The starting design was a 67-residue minibinder against a pili assembly chaperone N-terminal domain-containing protein from Rhodobacterales. It sat with its second strand paired along a target strand and its first helix resting alongside. Every structure and binding outcome here was computed, with nothing measured at the bench.

Target sequence: MVLVLTLAAATVAAADEFSVSPTRLRVPATERVATLTVMSSGSGVSDGQVRVMRWHNENGRNELEPTRDVTASPPSMRMKGNQEITIRLVRKSKKPVRGEECYRVLIDKLPKPAGSEPQVAFTVRQSVPLCFGGAP

Starting binder: SNILRRIEIEMVDPDHPNNIEYFYFYPNVSSPKGIKILKDLAKKTFKKAPEAFEKFLEKLQKLIEEQ

Folding the sequences together gives this model.
């Protein structure tokens, strides 16, 4: 019997990062817009980027491809602590949604400029599923 | 192809299983002081996720051995 240590506690890192809500976006096939809230915590100014990638989940592996079929507005942001911003995600493709069409919305916190922090650093990326059509 | 000096740790909050967080650390493996600072940062970051910290240590050790 394998004892699985569950990460039941929130995986919130000690460092201040962006958080997102909701953590899963489902859009009916007849609609083409979703919204995602990005929240910043902490005391400083942070820069972020938003990208959308086509997501093919085949054989249990996640595969991402660049795409222009879904756009994010705004595609980048500068946030102060305790600030929220809404990202509007719009499917631009004229092809009808067939079955389920999925993407990953990637929200990156950009590293701060050199000279203001230790030269050893990390960044965090959020990857939020966005699917059009398909079963609930 | 070589892994550029970056450690990736994937985290999934059980309360939000569809969202994935990727932590990227950028070690300076040529600096013992830098390695210590990075280990302390990762220990703090994964304080409530000991398996993630152990995976970080394994990946860091591998990078040190490859240089």
């Amino acid at each position: 019997m394998v004892l699985v240590l569950t990460l039941a506690a929130a995986t919130v890192a000690a460092a201040d990062e962006f958080s997102v809500s909701p953590t899963r976006l489902r859009v009916p096939a007849t609609e083409r817009v979703a919204t995602l809230t990005v929240m910043s915590s902490g005391s400083g100014v942070s820069d972020g980027q938003v990208r959308v990638m086509r997501w093919h989940n085949e054989n249990g592996r996640n595969e991402l491809e660049p795409t222009r079929d879904v756009t994010a507005s705004p595609p980048s942001m500068r946030m102060k602590g305790n600030q929220e911003i809404t990202i509007r995600l719009v499917r631009k493709s004229k092809k009808p949604v067939r079955g389920e069409e999925c993407y990953r919305v990637l929200i990156d916190k950009l590293p701060k400029p050199a000279g203001s922090e230790p030269q050893v650093a990390f960044t965090v990326r959020q990857s939020v599923p966005l699917c059009f059509g398909g079963a609930p | 192809s070589n892994i550029l000096r970056r450690i990736e740790i994937e985290m999934v909050d059980p309360d939000h299983p569809n969202n994935i967080e990727y932590f990227y650390f950028y070690p300076n493996v040529s600096s013992p002081k830098g390695i210590k600072i990075l280990k302390d940062l990762a220990k703090k970051t994964f304080k409530k996720a000991p398996e993630a910290f152990e995976k970080f240590l394994e990946k860091l050790q591998k990078l040190i051995e490859e240089q």

Binder Ile20, Tyr22, Tyr24 and Tyr26 made backbone hydrogen bonds with target Ser127, Arg125, Thr123 and Ala121, respectively. Binder Phe23, Phe25, Leu38 and Leu41 covered a nonpolar row formed by target Val120, Phe122 and Val124. In the loop preceding the strand, binder His16 and Asn19 met target Thr23. Each variant was built on the best design so far, called the reference, and compared with it.

## Variant 1: position 21

With glutamate 21 changed to tyrosine, the binder was predicted to bind far worse. Glu21 had hydrogen-bonded to target Gln126, whereas the variant could not be placed reliably. The bulky ring may have fitted poorly, but there were no new contacts to confirm that. The starting design remained the reference.

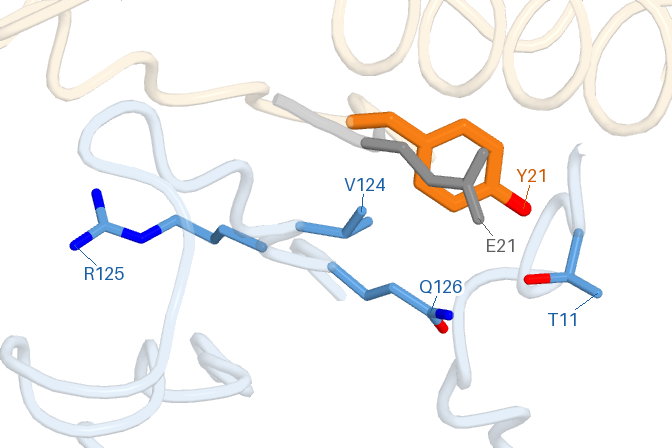
Glutamate 21 to tyrosine, with the old side chain in gray, the new one in orange and target residues including Val124, Arg125 and Gln126 in blue. Only one of the repeated predictions is pictured each time, with dashes for its possible hydrogen bonds; the discussion ignores those that don't recur across predictions.

## Variant 2: positions 20 and 51

Changing isoleucine 20 to valine and glutamate 51 to methionine made predicted affinity fall sharply, and both were dropped. Ile20 had leaned against target Arg104, while binder Glu51 had no consistent partner on the target. No dependable binding mode emerged. Shortening residue 20 may have cost useful packing, although the two effects could not be separated.

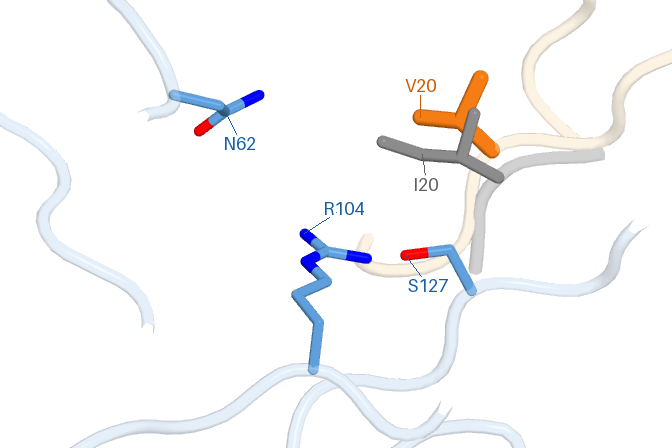
Isoleucine 20 to valine, overlaid on the reference pose near target Arg104 and Ser127.

## Variant 3: position 19

The change of asparagine 19 to isoleucine was predicted to bind better. Asn19 had touched target Thr23 and hydrogen-bonded to Gln126. In a shifted pose, Ile19 lay against both and also reached target Val128, suggesting that this site favored nonpolar packing. Binder Phe23 picked up target Ala14, and binder Glu21 lost its hydrogen bond to Gln126. This became the reference.

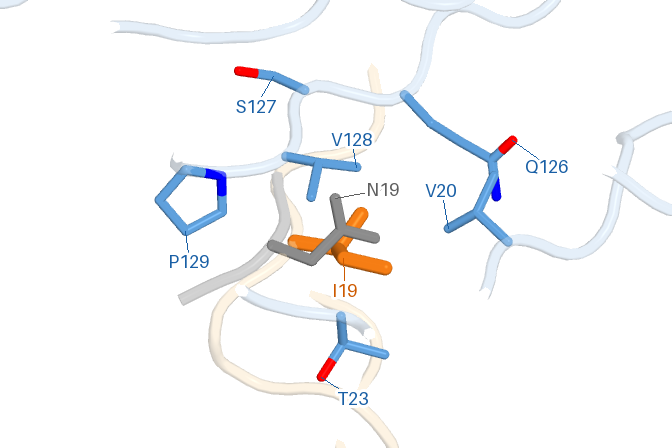
Asparagine 19 to isoleucine among target Thr23, Gln126 and Val128.

## Variant 4: positions 23 and 24

Phenylalanine 23 to aspartate, together with tyrosine 24 to leucine, left the binder far less likely to bind, by the model. Phe23 had covered target Ala14, Phe122 and Val124, and binder Tyr24 had rested on target Arg125. The variant found no convincing placement and was discarded. Putting a charge against a nonpolar patch was the likelier problem, though it was not tested alone.

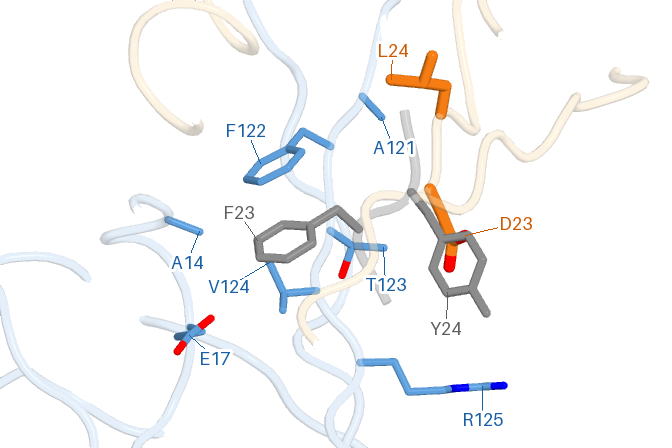
Phenylalanine 23 to aspartate and tyrosine 24 to leucine, superimposed on the reference pose by target Phe122, Val124 and Arg125.

## Variant 5: position 33

Predicted affinity was essentially unchanged by lysine 33 to valine. Lys33 had touched target Pro118, while valine made no lasting contact, and binder Phe23 lost target Ala14. Neither contact appeared to matter much, and the reference stayed.

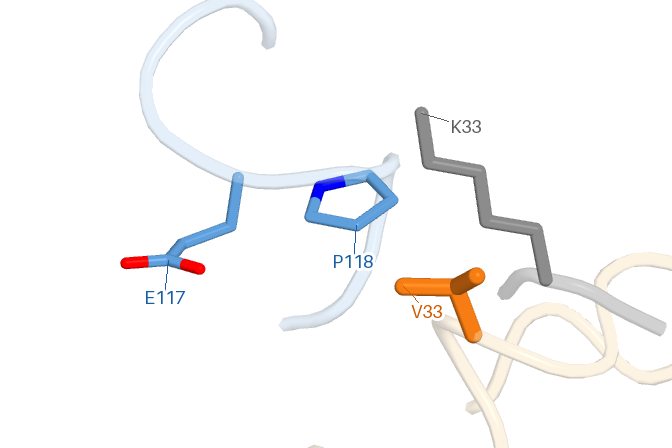
Lysine 33 to valine near target Glu117 and Pro118.

## Variant 6: positions 19 and 45

A variant carrying isoleucine 19 to serine and threonine 45 to tyrosine underperformed badly in silico and was set aside. Ser19 kept target Thr23 but gave up Gln126 and Val128. Binder Tyr45 settled on target Phe122, which threonine had only grazed.

Elsewhere, binder Ile20 and Phe23 lost target Arg104 and Ala14, while binder Glu21 regained its bond to target Gln126 and binder Tyr22 met target Ser127. Lost packing at position 19 would agree with variant 3, but the tyrosine may have contributed.

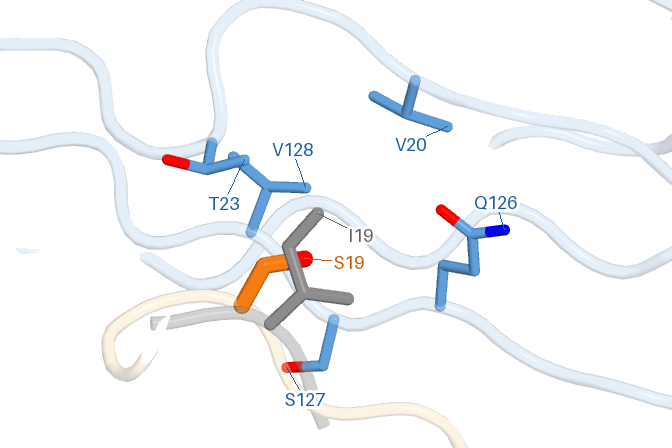
Isoleucine 19 to serine beside target Thr23, Gln126 and Val128.

## Variant 7: position 47

After lysine 47 was changed to tryptophan, the binder was predicted to bind about as well as before. The lysine had no regular target contact, and the large ring merely brushed target Ala14, which binder Phe23 no longer touched. Bulk at this edge seemed to add little, so it was not kept.

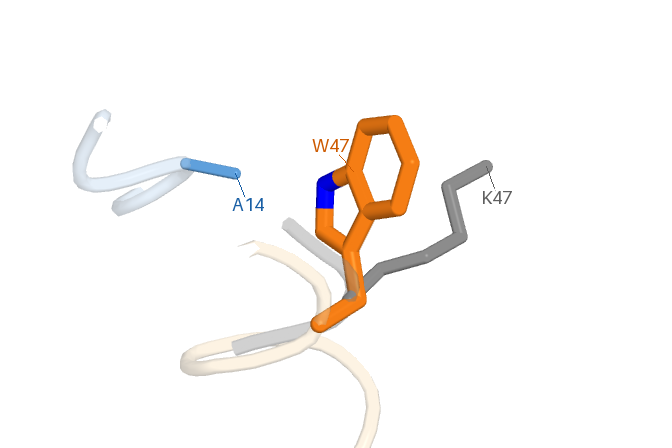
Lysine 47 to tryptophan near target Ala14.

## Variant 8: position 21

Glutamate 21 to proline brought a steep fall in predicted affinity. Glu21 had sat near the like charge of target Glu17, while Pro21 met target Phe122 in a different binding mode. Proline removed the repulsion, but it lacks a backbone NH and restricts the chain, so it probably distorted the pairing strand. The reference stood.

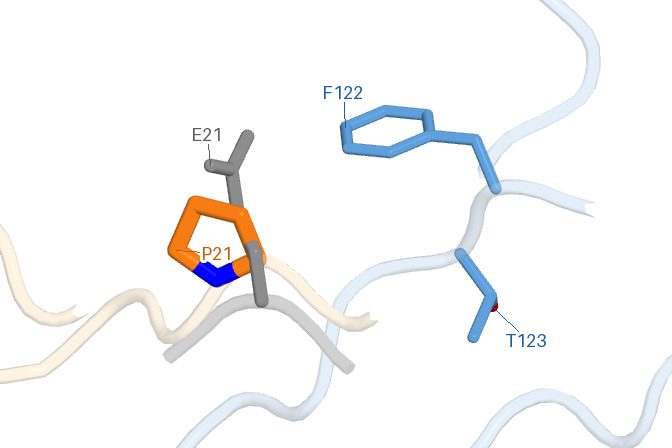
Glutamate 21 to proline by target Phe122 and Thr123, with the reference binder overlaid on the new pose.

## Variant 9: position 22

Changing tyrosine 22 to tryptophan gave a binder predicted to bind much more weakly. Tyr22 had paired with the backbone of target Arg125 and also lain against that residue. With tryptophan, the placement became uncertain. The larger ring may not have fitted, though no contacts were available to show why. Tyrosine was retained.

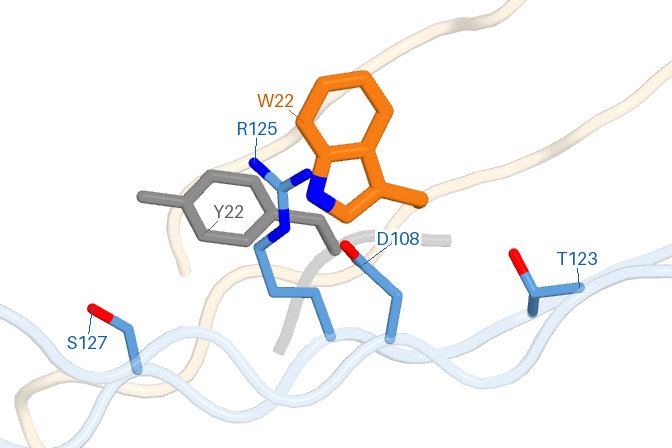
Tyrosine 22 to tryptophan near target Thr123, Arg125 and Ser127.

## Variant 10: positions 25 and 38

Phenylalanine 25 to glutamate plus leucine 38 to glycine made binding far less likely, by the model. The old side chains had covered target Phe122 and Val120, respectively, and the variant had no trustworthy pose. A charge facing an aromatic ring and a flexible glycine within a helix were both plausible causes. Neither was carried forward.

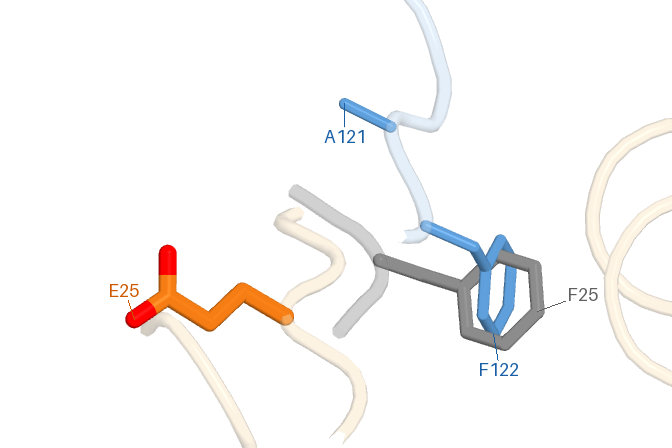
Phenylalanine 25 to glutamate beside target Ala121 and Phe122.

## Variant 11: position 20

Isoleucine 20 to proline underperformed by a wide margin in silico and was dropped. Ile20 had touched target Arg104 and paired with the backbone of Ser127, but the variant could not be positioned with confidence. Proline cannot donate a backbone hydrogen bond, so it likely broke the pairing at this end of the strand.

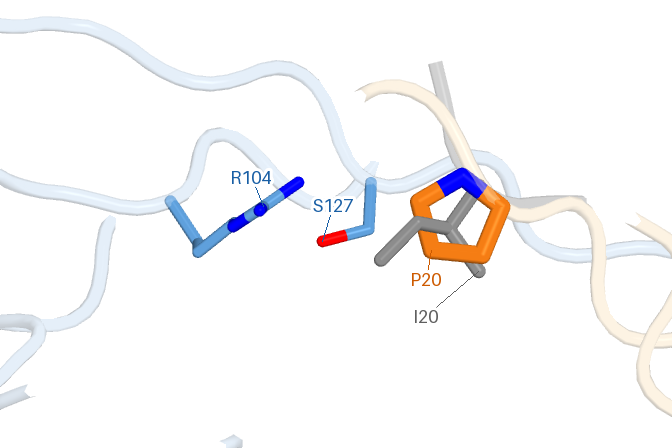
Isoleucine 20 to proline next to target Arg104 and Ser127.

## Variant 12: positions 24 and 45

With tyrosine 24 to isoleucine and threonine 45 to isoleucine, predicted affinity held roughly level. Ile24 kept the backbone bond to target Thr123 and added packing there, while binder Ile45 made fuller contact with target Phe122. The pose shifted, bringing binder Asn28 onto target Gln119, but also moving binder Arg6 near the like charge of target Arg125 and binder Phe23 off target Ala14. Gains and losses may have cancelled, and the reference was unchanged.

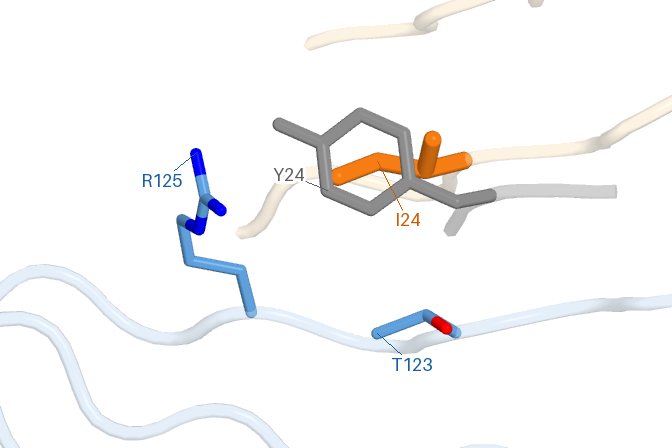
Tyrosine 24 to isoleucine by target Thr123 and Arg125.

## Variant 13: positions 18 and 21

Predicted affinity rose with asparagine 18 to serine and glutamate 21 to lysine. Where Glu21 had faced a like charge, Lys21 formed a salt bridge with target Glu17 and also lay against Gln126. Binder Ser18 kept its contacts with target Arg104 and Pro129, and traded packing on Arg24 for a hydrogen bond to the backbone of Thr23. Binder Phe23 lost target Ala14.

Turning repulsion into attraction was an appealing explanation, but neither change was tested alone. Both entered the new reference.

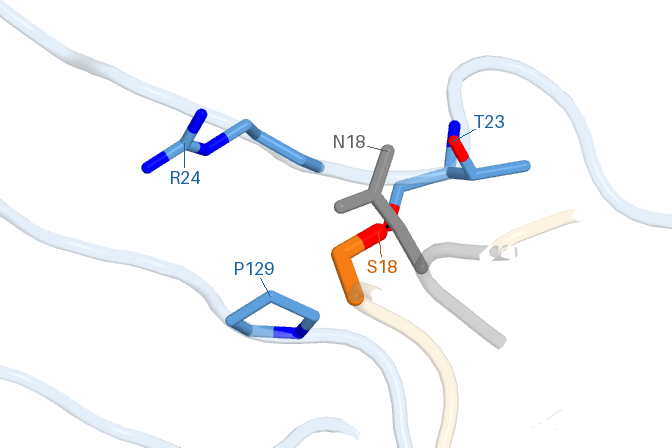
Asparagine 18 to serine among target Thr23, Arg24 and Pro129.

## Variant 14: positions 10 and 20

The combination of glutamate 10 to tyrosine and isoleucine 20 to glutamine was predicted to bind far worse. The binder adopted another pose, in which position 10, previously without a stable contact, paired with the backbone of target Ala121 and touched Pro111 and Thr123. Binder Gln20 only skimmed Pro111, having left target Arg104 and Ser127. The original strand pairing seemed to have been displaced, and neither change was kept.

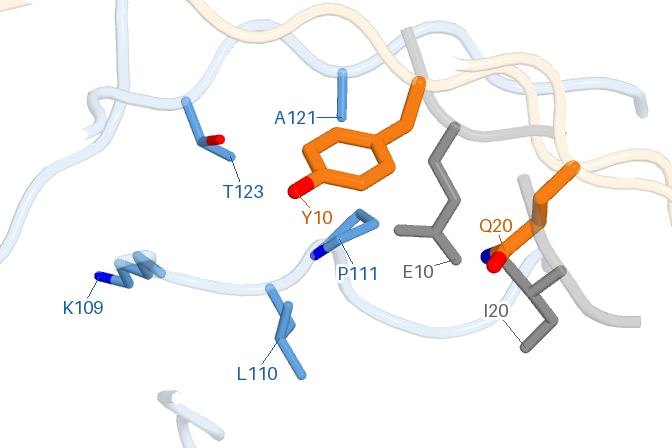
Glutamate 10 to tyrosine and isoleucine 20 to glutamine near target Pro111, Ala121 and Thr123, with the reference binder superimposed on the new pose.

## Variant 15: position 38

Leucine 38 to alanine performed on a par with the reference in silico. Alanine hardly reached target Val120, which leucine had covered. However, binder Asn28 and Ser31 gained hydrogen bonds to target Gln119, and binder Ile37 packed against it, perhaps making up the difference. Leucine stayed in the reference.

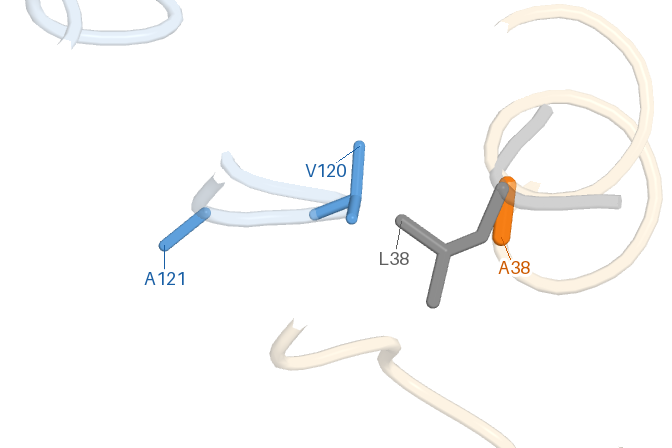
Leucine 38 to alanine near target Val120 and Ala121.

## Variant 16: positions 45 and 47

With threonine 45 to tryptophan and lysine 47 to histidine, the binder was predicted to bind more weakly. Trp45 still touched target Phe122 but extended to Asp16 and Glu17, while binder position 47 remained without a firm contact. The large ring may have crowded the acidic site used by binder Lys21, although the contacts did not establish this. The pair was dropped.

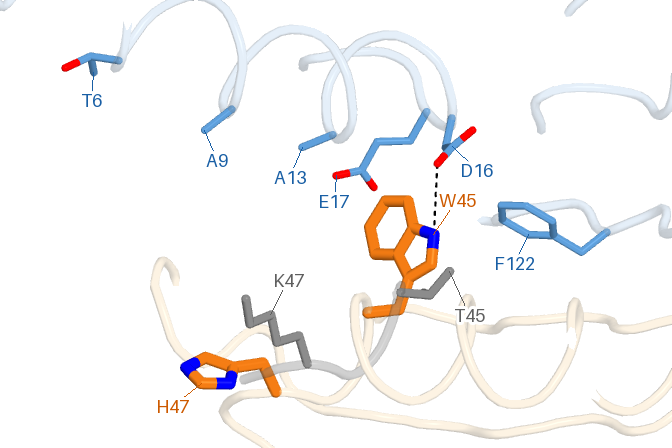
Threonine 45 to tryptophan and lysine 47 to histidine, with target Asp16, Glu17 and Phe122.

## Variant 17: positions 19, 24 and 27

Together, isoleucine 19 to phenylalanine, tyrosine 24 to isoleucine and proline 27 to valine outperformed the reference in silico. In that reference, Ile19 had touched target Thr23 and Val128, and Phe19 added Gln126 and Ser127. Binder Ile24 added packing to its backbone bond with target Thr123. Binder Val27 lightly met target Gln119 and Val120, where proline had made no steady contact.

As the pose shifted, binder Asn28 gained a backbone bond with target Gln119, and binder Leu4 and Ile37 reached target Gln119 and Val120, respectively. Binder Ser18 lost its bond to target Thr23. Broader packing and longer strand pairing may both have helped, but no single change could take the credit. All three were carried forward.

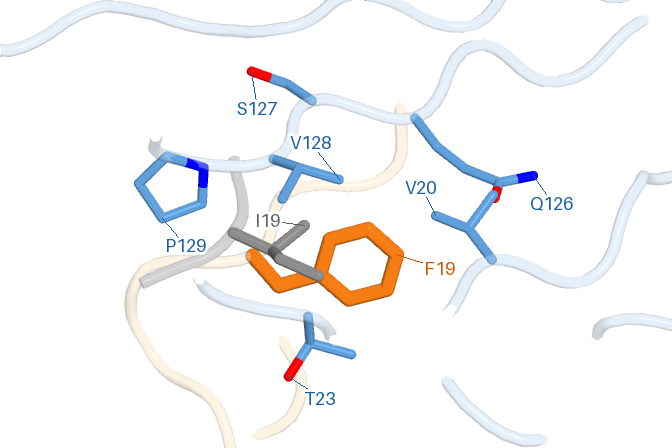
Isoleucine 19 to phenylalanine among target Thr23, Gln126, Ser127 and Val128.

## Variant 18: positions 34 and 48

Glycine 34 to alanine and lysine 48 to arginine left the binder about equally likely to bind, by the model. Ala34 rested on target Gln119, whereas glycine had just grazed Val120. Binder position 48 had no persistent contact either way. The added methyl group apparently offered little, and the reference held.

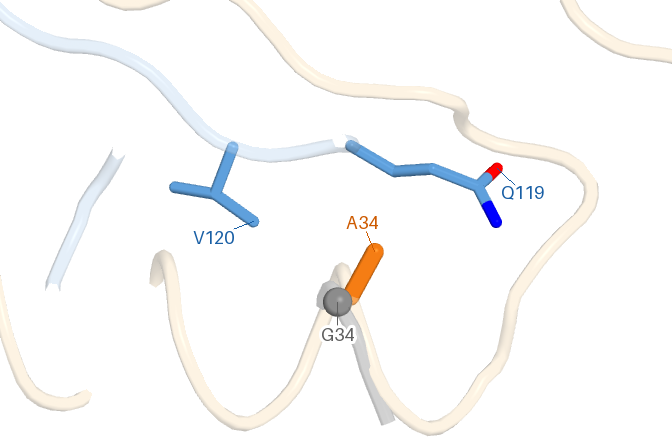
Glycine 34 to alanine beside target Gln119 and Val120.

## The best design and what the predictions favored

Variant 17 was the best overall and was predicted to bind far better than the starting design, with a confidently modelled interface. It differed from the start by Ser18, Phe19, Lys21, Ile24 and Val27.

Final binder: SNILRRIEIEMVDPDHPSFIKYFIFYVNVSSPKGIKILKDLAKKTFKKAPEAFEKFLEKLQKLIEEQ

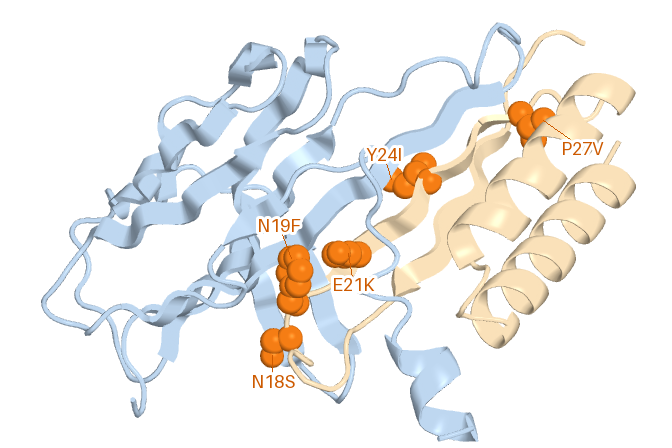
The whole final complex, with the target in pale blue, the binder in pale orange and side chains that differ from the start as orange spheres.

The predictions favored a binder that paired its backbone with the target from Ser127 to Gln119, through binder positions 20, 22, 24, 26 and 28. Isoleucine at 20 and tyrosine at 22 were best left alone, while position 24 accepted either. The target's Val120, Phe122 and Val124 appeared to want nonpolar cover, supplied by binder Phe23, Phe25 and the first helix, although Leu38 could shrink to alanine.

The better-scoring designs also had a large hydrophobic residue at binder position 19, against target Thr23 and Val128, and the best combined lysine at 21, facing target Glu17, with serine at 18. Changes at binder positions 33, 34 and 48, or at 47 alone, made little predicted difference.

The predictions argued against proline at binder position 20 or 21, tyrosine at 21 and tryptophan at 22. Less certainly, because the changes came in pairs, they also disfavored acidic residues at 23 or 25, serine at 19, glycine at 38 and large aromatic rings at 45.